Side-chain replacements in a minibinder for D-ribose pyranase

The target, a bacterial D-ribose pyranase: MKKIGVLNQGISEVIAGMGHKDQLVIGDCGLPIPQGIRRIDIALTPGVPGFLETLCVILQELEVESAVIANEMETVSPKMYEGVKELLGAVPIHRCSHEEFKEMNQKAVAVIRTGECTPYANIILNSGVNF

The starting 91-residue minibinder: GPREARQRRIARLRQEALDGTGSVNFLMRAYRREDAAGEANPPATREYLSDFAEVLEDLRRQAAEYPELREYIERFERTIREAERLIEELS

Co-folded model of the target and the binder:
């Protein structure tokens, strides 16, 4: 067992199997999950788990080279956007419309659904190399 | 074989409809919590419901040849309509 980090079996399996440029999505409770994409639903009750705490845990296990968010995260949910920037540090964050974000999710290896109530609290993580 | 492939497709589409229904119910529980705190965002929630309406229409097309799925599709649709009504009542 790892001392810290992700203990959820489904998430651990996904991360262990991800290669370079594979995409993992973390979303709030309202993000639709495309057909054919692995759904990892960890929403327990409204607000639990939160989006940023989930992201923080995932970043401890996944090497991320870039991320994508919808423009609406910054404009509608600015505190969430600031939290994302803090967690990602120097990792580039690209923006797109909510509609474009949904289309990109069709390429994800999995979508992790959180209990987050804040709208547009969604992120695509592009896997980097671990050398 | 073909019979097993049909059953797997039905099971997948059924689960997608159940997941959609559950997600909309959860979203509306979240909406009620945000509304009680004075933090609800009706336009954002309506956009998310529109997203689920698109999922519903895709599922309806795929499910058209499977009578076994009709009740699940109808429940998903009713759940979306009830959610839309609730936003109107709370707004």
């Amino acid at each position: 067992m790892k001392k810290i980090g992700v203990l959820n079996q489904g998430i651990s399996e996904v991360i262990a199997g991800m290669g370079h440029k594979d995409q993992l999505v973390i979303g709030d409770c309202g993000l639709p999950i495309p057909q054919g994409i692995r759904r990892i639903d960890i929403a327990l009750t409204p607000g639990v788990p939160g989006f940023l705490e989930t992201l923080c845990v995932i970043l401890q296990e996944l090497e991320v080279e870039s991320a994508v968010i919808a423009n609406e995260m910054e404009t509608v949910s600015p505190k969430m956007y600031e939290g994302v920037k803090e967690l990602l540090g120097a990792v580039p964050i690209h923006r797109c419309s909510h509609e474009e974000f949904k289309e990109m999710n069709q390429k994800a290896v999995a979508v992790i659904r959180t209990g987050e109530c804040t709208p547009y609290a969604n992120i695509i993580l592009n896997s980097g190399v671990n050398f | 074989g073909p019979r097993e492939a049909r059953q797997r497709r039905i099971a997948r589409l059924r689960q997608e409809a159940l997941d959609g229904t559950g997600s909309v119910n959860f979203l509306m529980r979240a909406y009620r919590r945000e509304d009680a705190a004075g933090e609800a965002n009706p336009p954002a929630t309506r956009e998310y419901l529109s997203d689920f309406a698109e999922v519903l229409e895709d599922l309806r097309r795929q499910a058209a040849e499977y009578p076994e799925l009709r009740e699940y599709i109808e429940r998903f649709e009713r759940t979306i309509r009830e959610a839309e009504r609730l936003i109107e009542e709370l707004s």

Two binder helices meet a site made largely of loops. The first lies along target residues Q35, R39, P46, R113 and C117, and the second faces target residues D28, G30, P32, H98, K102 and Y120. All structures and binding outcomes here are computed, not measured. Each candidate is made from the best design so far, called the parent, and compared with it.

Binder E47 rests on the target's H98 and hydrogen-bonds to its Y120, near its acidic E72 and E99. Does E47F favour binding or disfavour it? The prediction strongly disfavours it, and gives no reliable pose. Phenylalanine removes a like charge, but this polar spot may need a hydrogen-bonding partner.

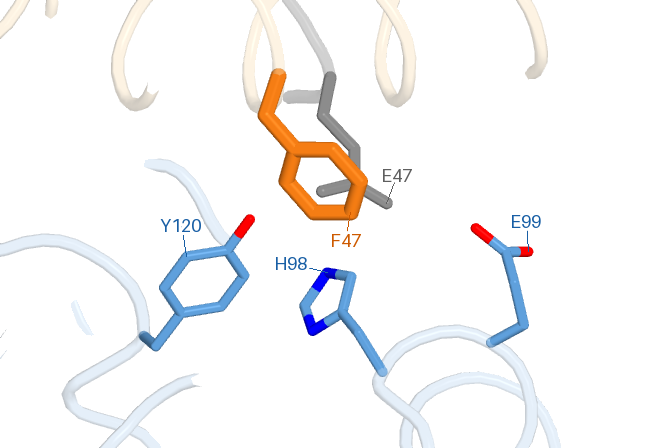
E47F with target H98, E99 and Y120, showing the old side chain in gray, the new in orange and target residues in blue. Here and below, any dashes link polar atoms that lie close in one sampled model; the text goes by what most predictions agree on, which may be fewer bonds.

Binder F26 nestles among target C29, A43, T45, P46, R113 and G115. Does F26P make the binder less sticky? Yes, far less in the prediction, with no dependable placement. Proline probably both empties this patch and disrupts the first helix.

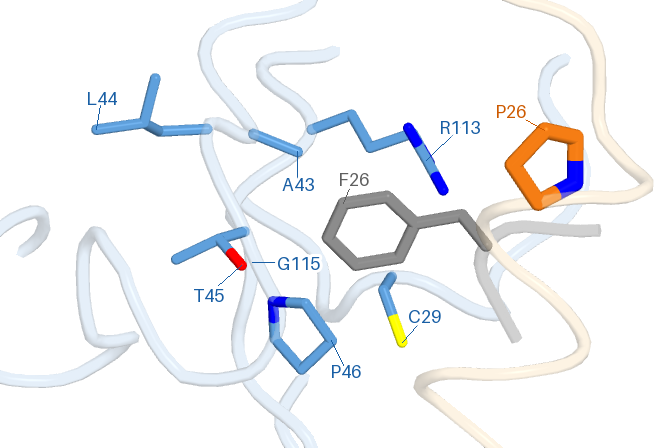
F26P on the parent's pose, with target C29, A43, P46 and R113.

Binder R29 grazes target P46, while binder F52 lies against target G30 and P32. Is R29I with F52N an upgrade or a downgrade? A predicted downgrade. I29 settles against target P46, but N52 only brushes target G30, and several first-helix contacts go. Losing the ring may be the cost, though the two replacements cannot be separated.

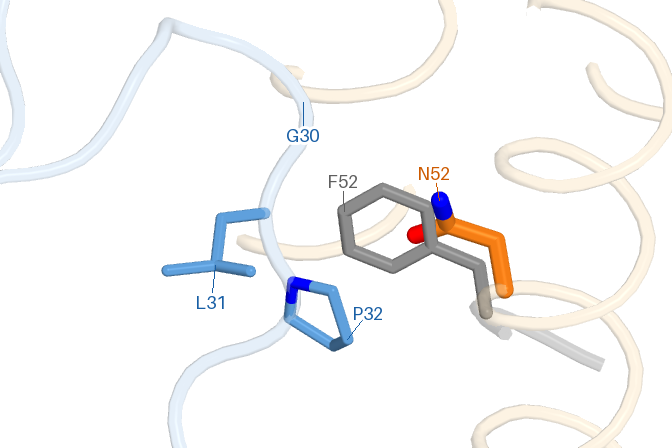
F52N with target G30, L31 and P32.

Binder Y48 hydrogen-bonds to the target's D28, N122 and Y120 backbone, and presses against its G30 and H98. How does Y48E compare with the parent? It is predicted to underperform badly, and its pose is uncertain. Glutamate lacks the ring and would probably be repelled by target D28.

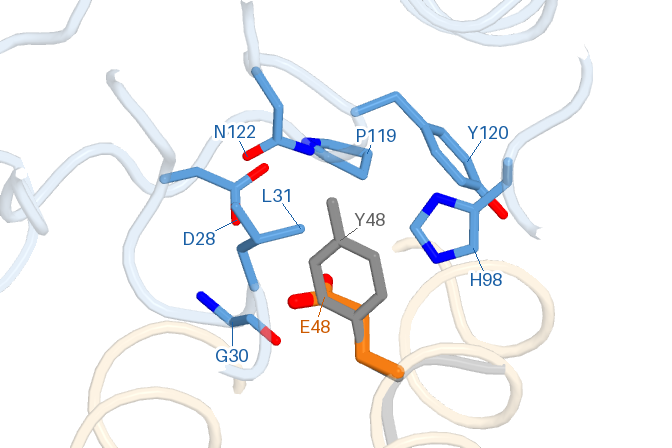
Y48E on the parent's pose, with target D28, H98, Y120 and N122.

Binder L59, on the second helix, only just reaches target Q35. Would L59R bind more weakly or more strongly? Much more weakly, the prediction says, with no settled pose. So slight a contact does not explain the loss.

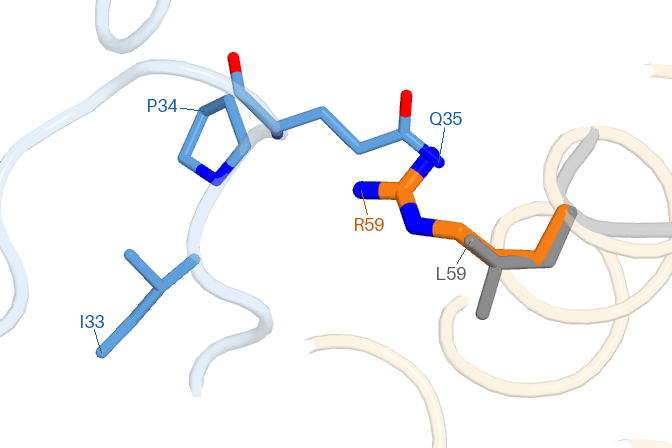
L59R on the parent's pose, with target I33, P34 and Q35.

Binder D19, on the first helix, forms a salt bridge with target R39. Suppose D19Y were present: would the binder be poorer? No, it is predicted to be better, and becomes the parent. Y19 lies against target I33 and R39, binder E16 takes up a salt bridge with R39, and binder S23 moves its hydrogen bond to target R113. The ring seems to add packing while a neighbour supplies the charge.

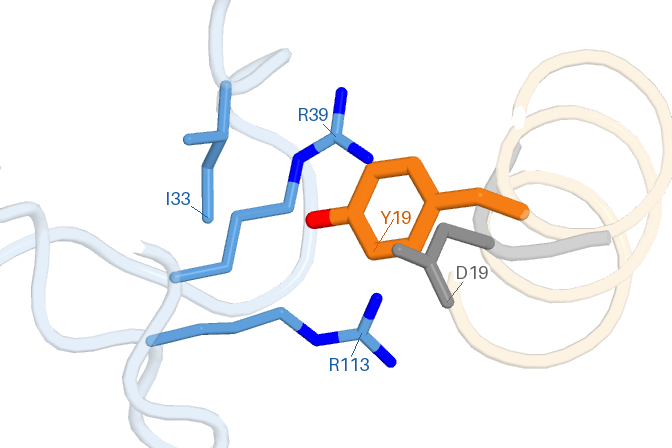
D19Y with target I33, R39 and R113.

Binder Y48 links to target D28 and N122. Does Y48L favour binding or disfavour it? It heavily disfavours modelled binding, and no clear pose emerges. A greasy side chain apparently cannot stand in for tyrosine's reach and hydroxyl.

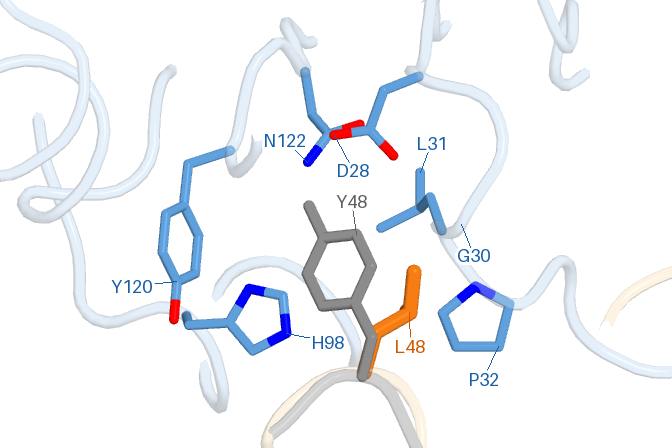
Y48L on the parent's pose, with target D28, H98, Y120 and N122.

Binder D58 skims target Q35, away from the hydrogen bonds of binder Y48. With Y48L and D58S together, is the binder less sticky? Yes, much less, by prediction. The pose shifts, L48 meets target C117, and S58 has no lasting contact. Since Y48L does badly alone, the missing tyrosine is the likely cause.

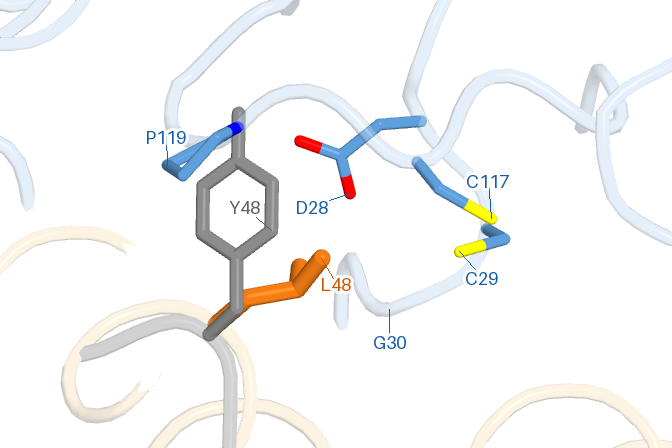
Y48L with the parent overlaid, near target D28, C117 and P119.

Binder S23 hydrogen-bonds to target R113. Is S23D an upgrade or a downgrade? A computed upgrade, carried forward alongside Y19. D23 forms salt bridges with both R39 and R113 of the target, while binder E16 gives up its bridge. Two arginines probably outweigh the repulsion from nearby target D41.

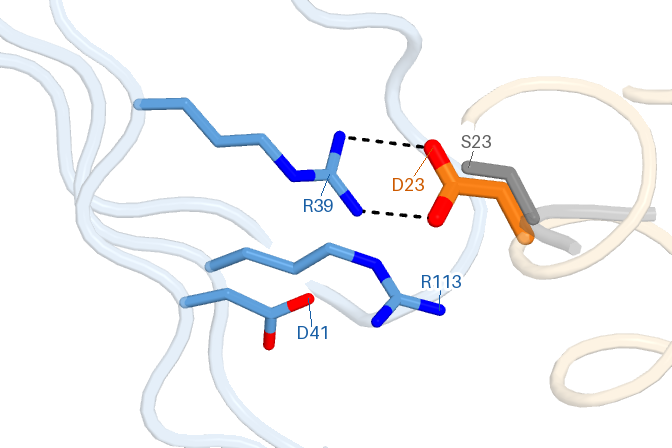
S23D with target R39, D41 and R113.

Binder Y19 leans on target R39. How does Y19N fare against the parent? It is expected to fall far short, and cannot be placed with confidence. Asparagine probably offers the arginine too little surface.

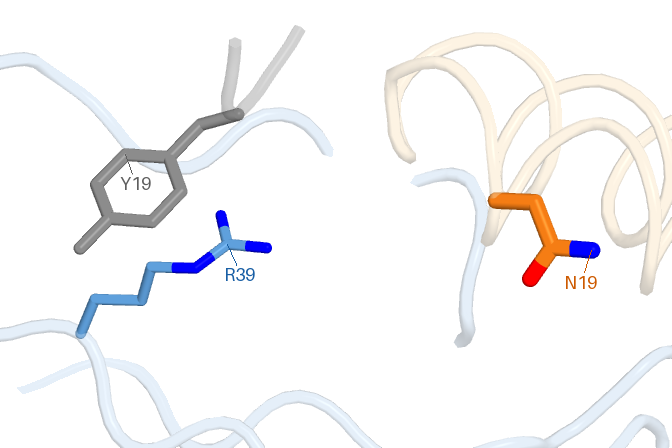
Y19N on the parent's pose, with target R39.

Binder F26 fills the patch around target C29, A43 and G115. Would F26M bind more weakly or more strongly? More weakly, according to the prediction. M26 keeps target C29, T45, P46 and R113 but misses A43 and G115, suggesting that a flexible chain covers this patch less fully than a broad ring.

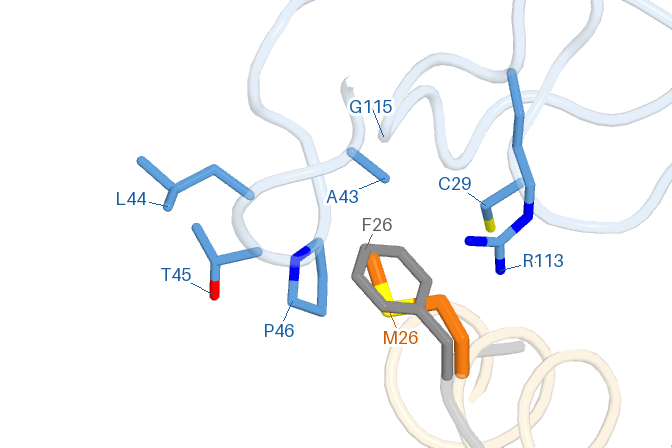
F26M with target C29, A43, T45, P46, R113 and G115.

Binder L27 touches target G30, and binder A30 sits against target P46 and C117. Would L27K with A30I make a poorer binder? Yes, a far poorer one in the computation, without a trustworthy pose. Added charge or bulk may fit badly so close to the loops, and either replacement could be responsible.

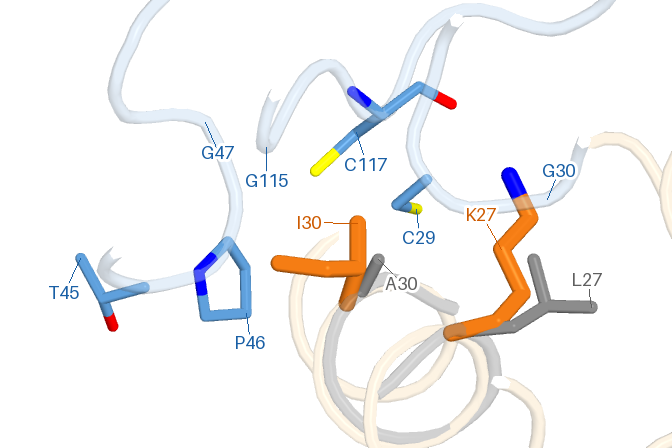
L27K and A30I on the parent's pose, with target G30, P46 and C117.

Binder D23 pairs with target R39 and R113. Does D23Y favour binding or disfavour it? It is predicted to disfavour it sharply. The binder shifts, taking Y23 to target C29 and P46 and pulling its Y19 off target R39. A bulky neutral ring presumably cannot replace the charge pairing.

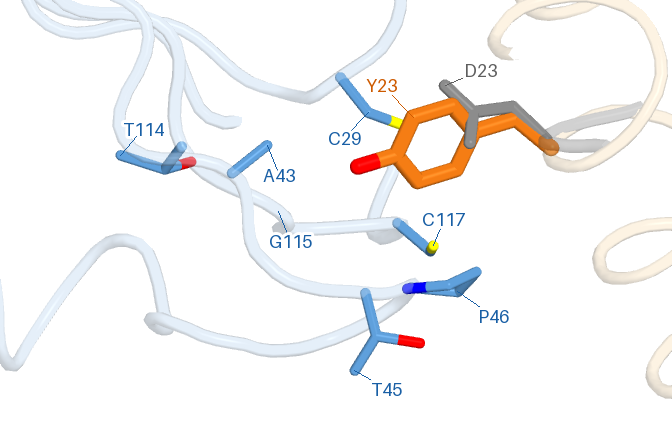
D23Y with the parent overlaid, near target C29, A43 and P46.

Binder L13 lightly meets target Q35, while binder Y48 bonds to target D28 and N122. Does L13N with Y48S leave the binder less sticky? Yes, predicted binding drops steeply and the pose is unresolved. Serine is probably too short to reach tyrosine's partners, although L13N may contribute.

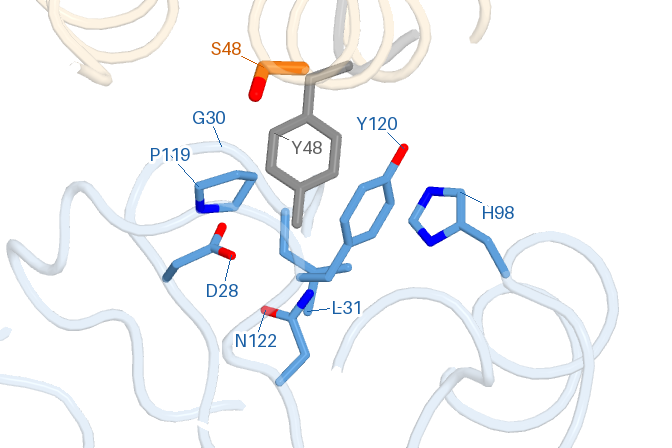
Y48S on the parent's pose, with target D28, H98, Y120 and N122.

Is D23A, which trims the binder aspartate between target R39 and R113, an upgrade or a downgrade? A large predicted downgrade. The binder adopts a different pose, with A23 against target C29. That both a small and a large neutral replacement move the binder suggests polar contacts here help position it.

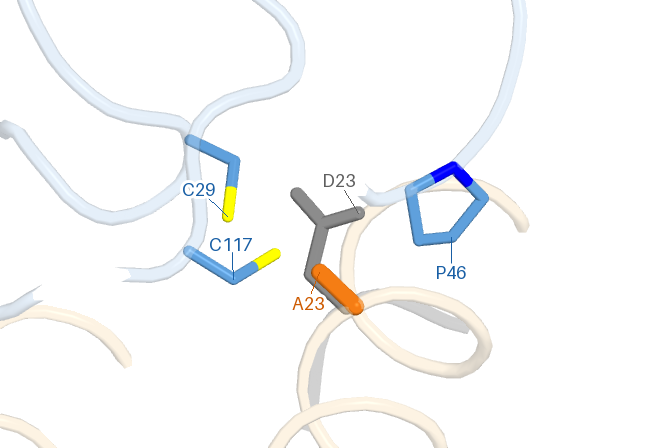
D23A with the parent overlaid, near target C29, P46 and C117.

Binder F52 and V55 both touch target P32, and F52 also meets target G30. How does F52L with V55Y compare with the parent? It is computed to do far worse, with no convincing pose. Losing one ring or crowding in another could each explain this.

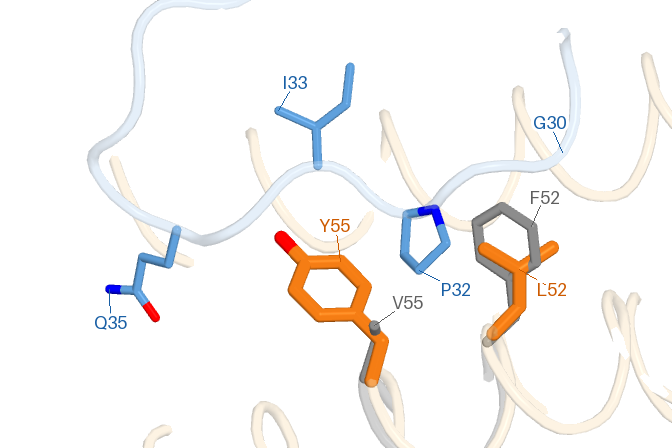
F52L and V55Y with target G30, P32, I33 and Q35.

Binder E47 bonds to target Y120 close to target E72 and E99, and binder F52 covers target G30 and P32. Would E47H with F52H bind more weakly or more strongly? More strongly, the prediction says, and this candidate becomes the parent. H47 keeps the contacts with target H98 and Y120 and adds a hydrogen bond to target E99. H52 stays on target P32 and hydrogen-bonds to the backbone of target G30. Polar rings plausibly suit both spots, with less acidic repulsion at 47, but neither replacement can be credited alone.

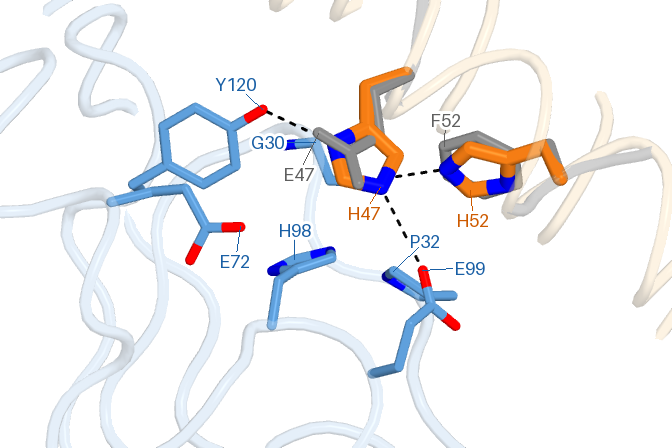
E47H and F52H with target G30, P32, E72, H98, E99 and Y120.

Binder D51 makes a salt bridge with target K102 and a hydrogen bond to target H98, near target E99. Suppose D51K were present: would the binder be poorer? Yes, far poorer as modelled, with no firm placement. Facing the target's lysine with another probably costs more than any attraction to E99 returns.

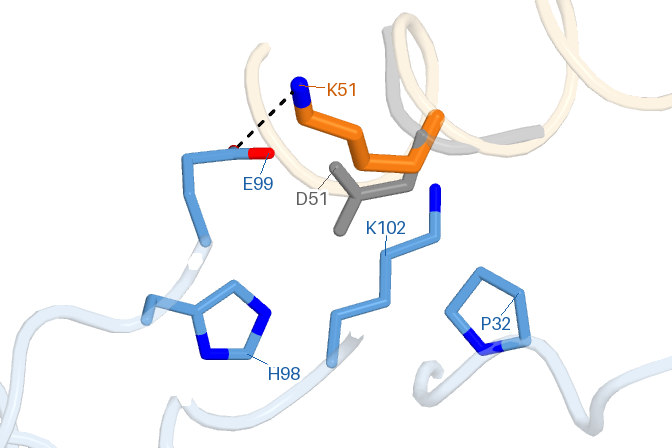
D51K with target P32, H98, E99 and K102.

Binder Y19 rests on target R39, whereas binder T45 has no consistent target contact. Does Y19N with T45W favour binding or disfavour it? The prediction disfavours it. N19 still touches target R39, and W45 finds no stable partner. Binder Y48 gains backbone hydrogen bonds, but binder A30 and E34 lose target C117. The smaller side chain at 19 is the likely cost, though the contacts do not explain why the drop is milder than with Y19N on the earlier parent.

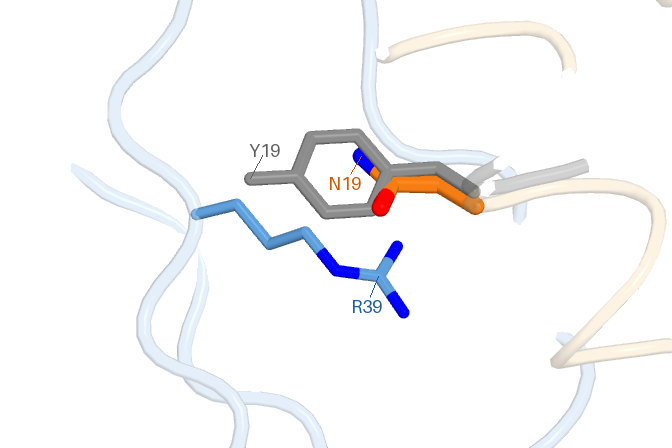
Y19N with target R39.

The best design carries D19Y, S23D, E47H and F52H. It has a confidently modelled interface and is predicted to bind far better than the start.

Its sequence: GPREARQRRIARLRQEALYGTGDVNFLMRAYRREDAAGEANPPATRHYLSDHAEVLEDLRRQAAEYPELREYIERFERTIREAERLIEELS

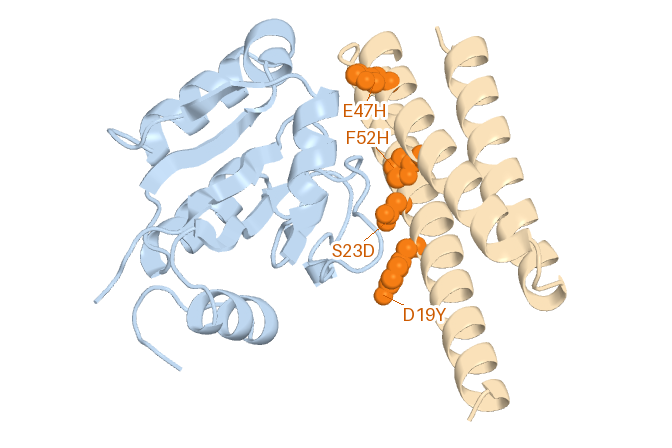
The whole final complex, with the target in pale blue, the binder in pale orange and the side chains that differ from the start as orange spheres.

On the binder's first helix, the predictions favour tyrosine at 19 against target R39, aspartate at 23 between target R39 and R113, and phenylalanine at 26 in the patch around target C29 and P46. On the second, they favour tyrosine at 48 reaching target D28 and N122, and aspartate at 51 facing target K102. Histidines at 47 and 52 are favoured as a pair, combining ring packing with hydrogen bonds.

The predictions argue against giving up the binder's rings at 19, 26 or 48, removing the charge at 23, reversing it at 51, or placing phenylalanine at 47 or arginine at 59. Added charge at 27 and bulk at 30 or 55 also look risky, though that evidence comes only from paired replacements. Overall, this target appears to want rings against its loops and acids placed to meet its basic side chains.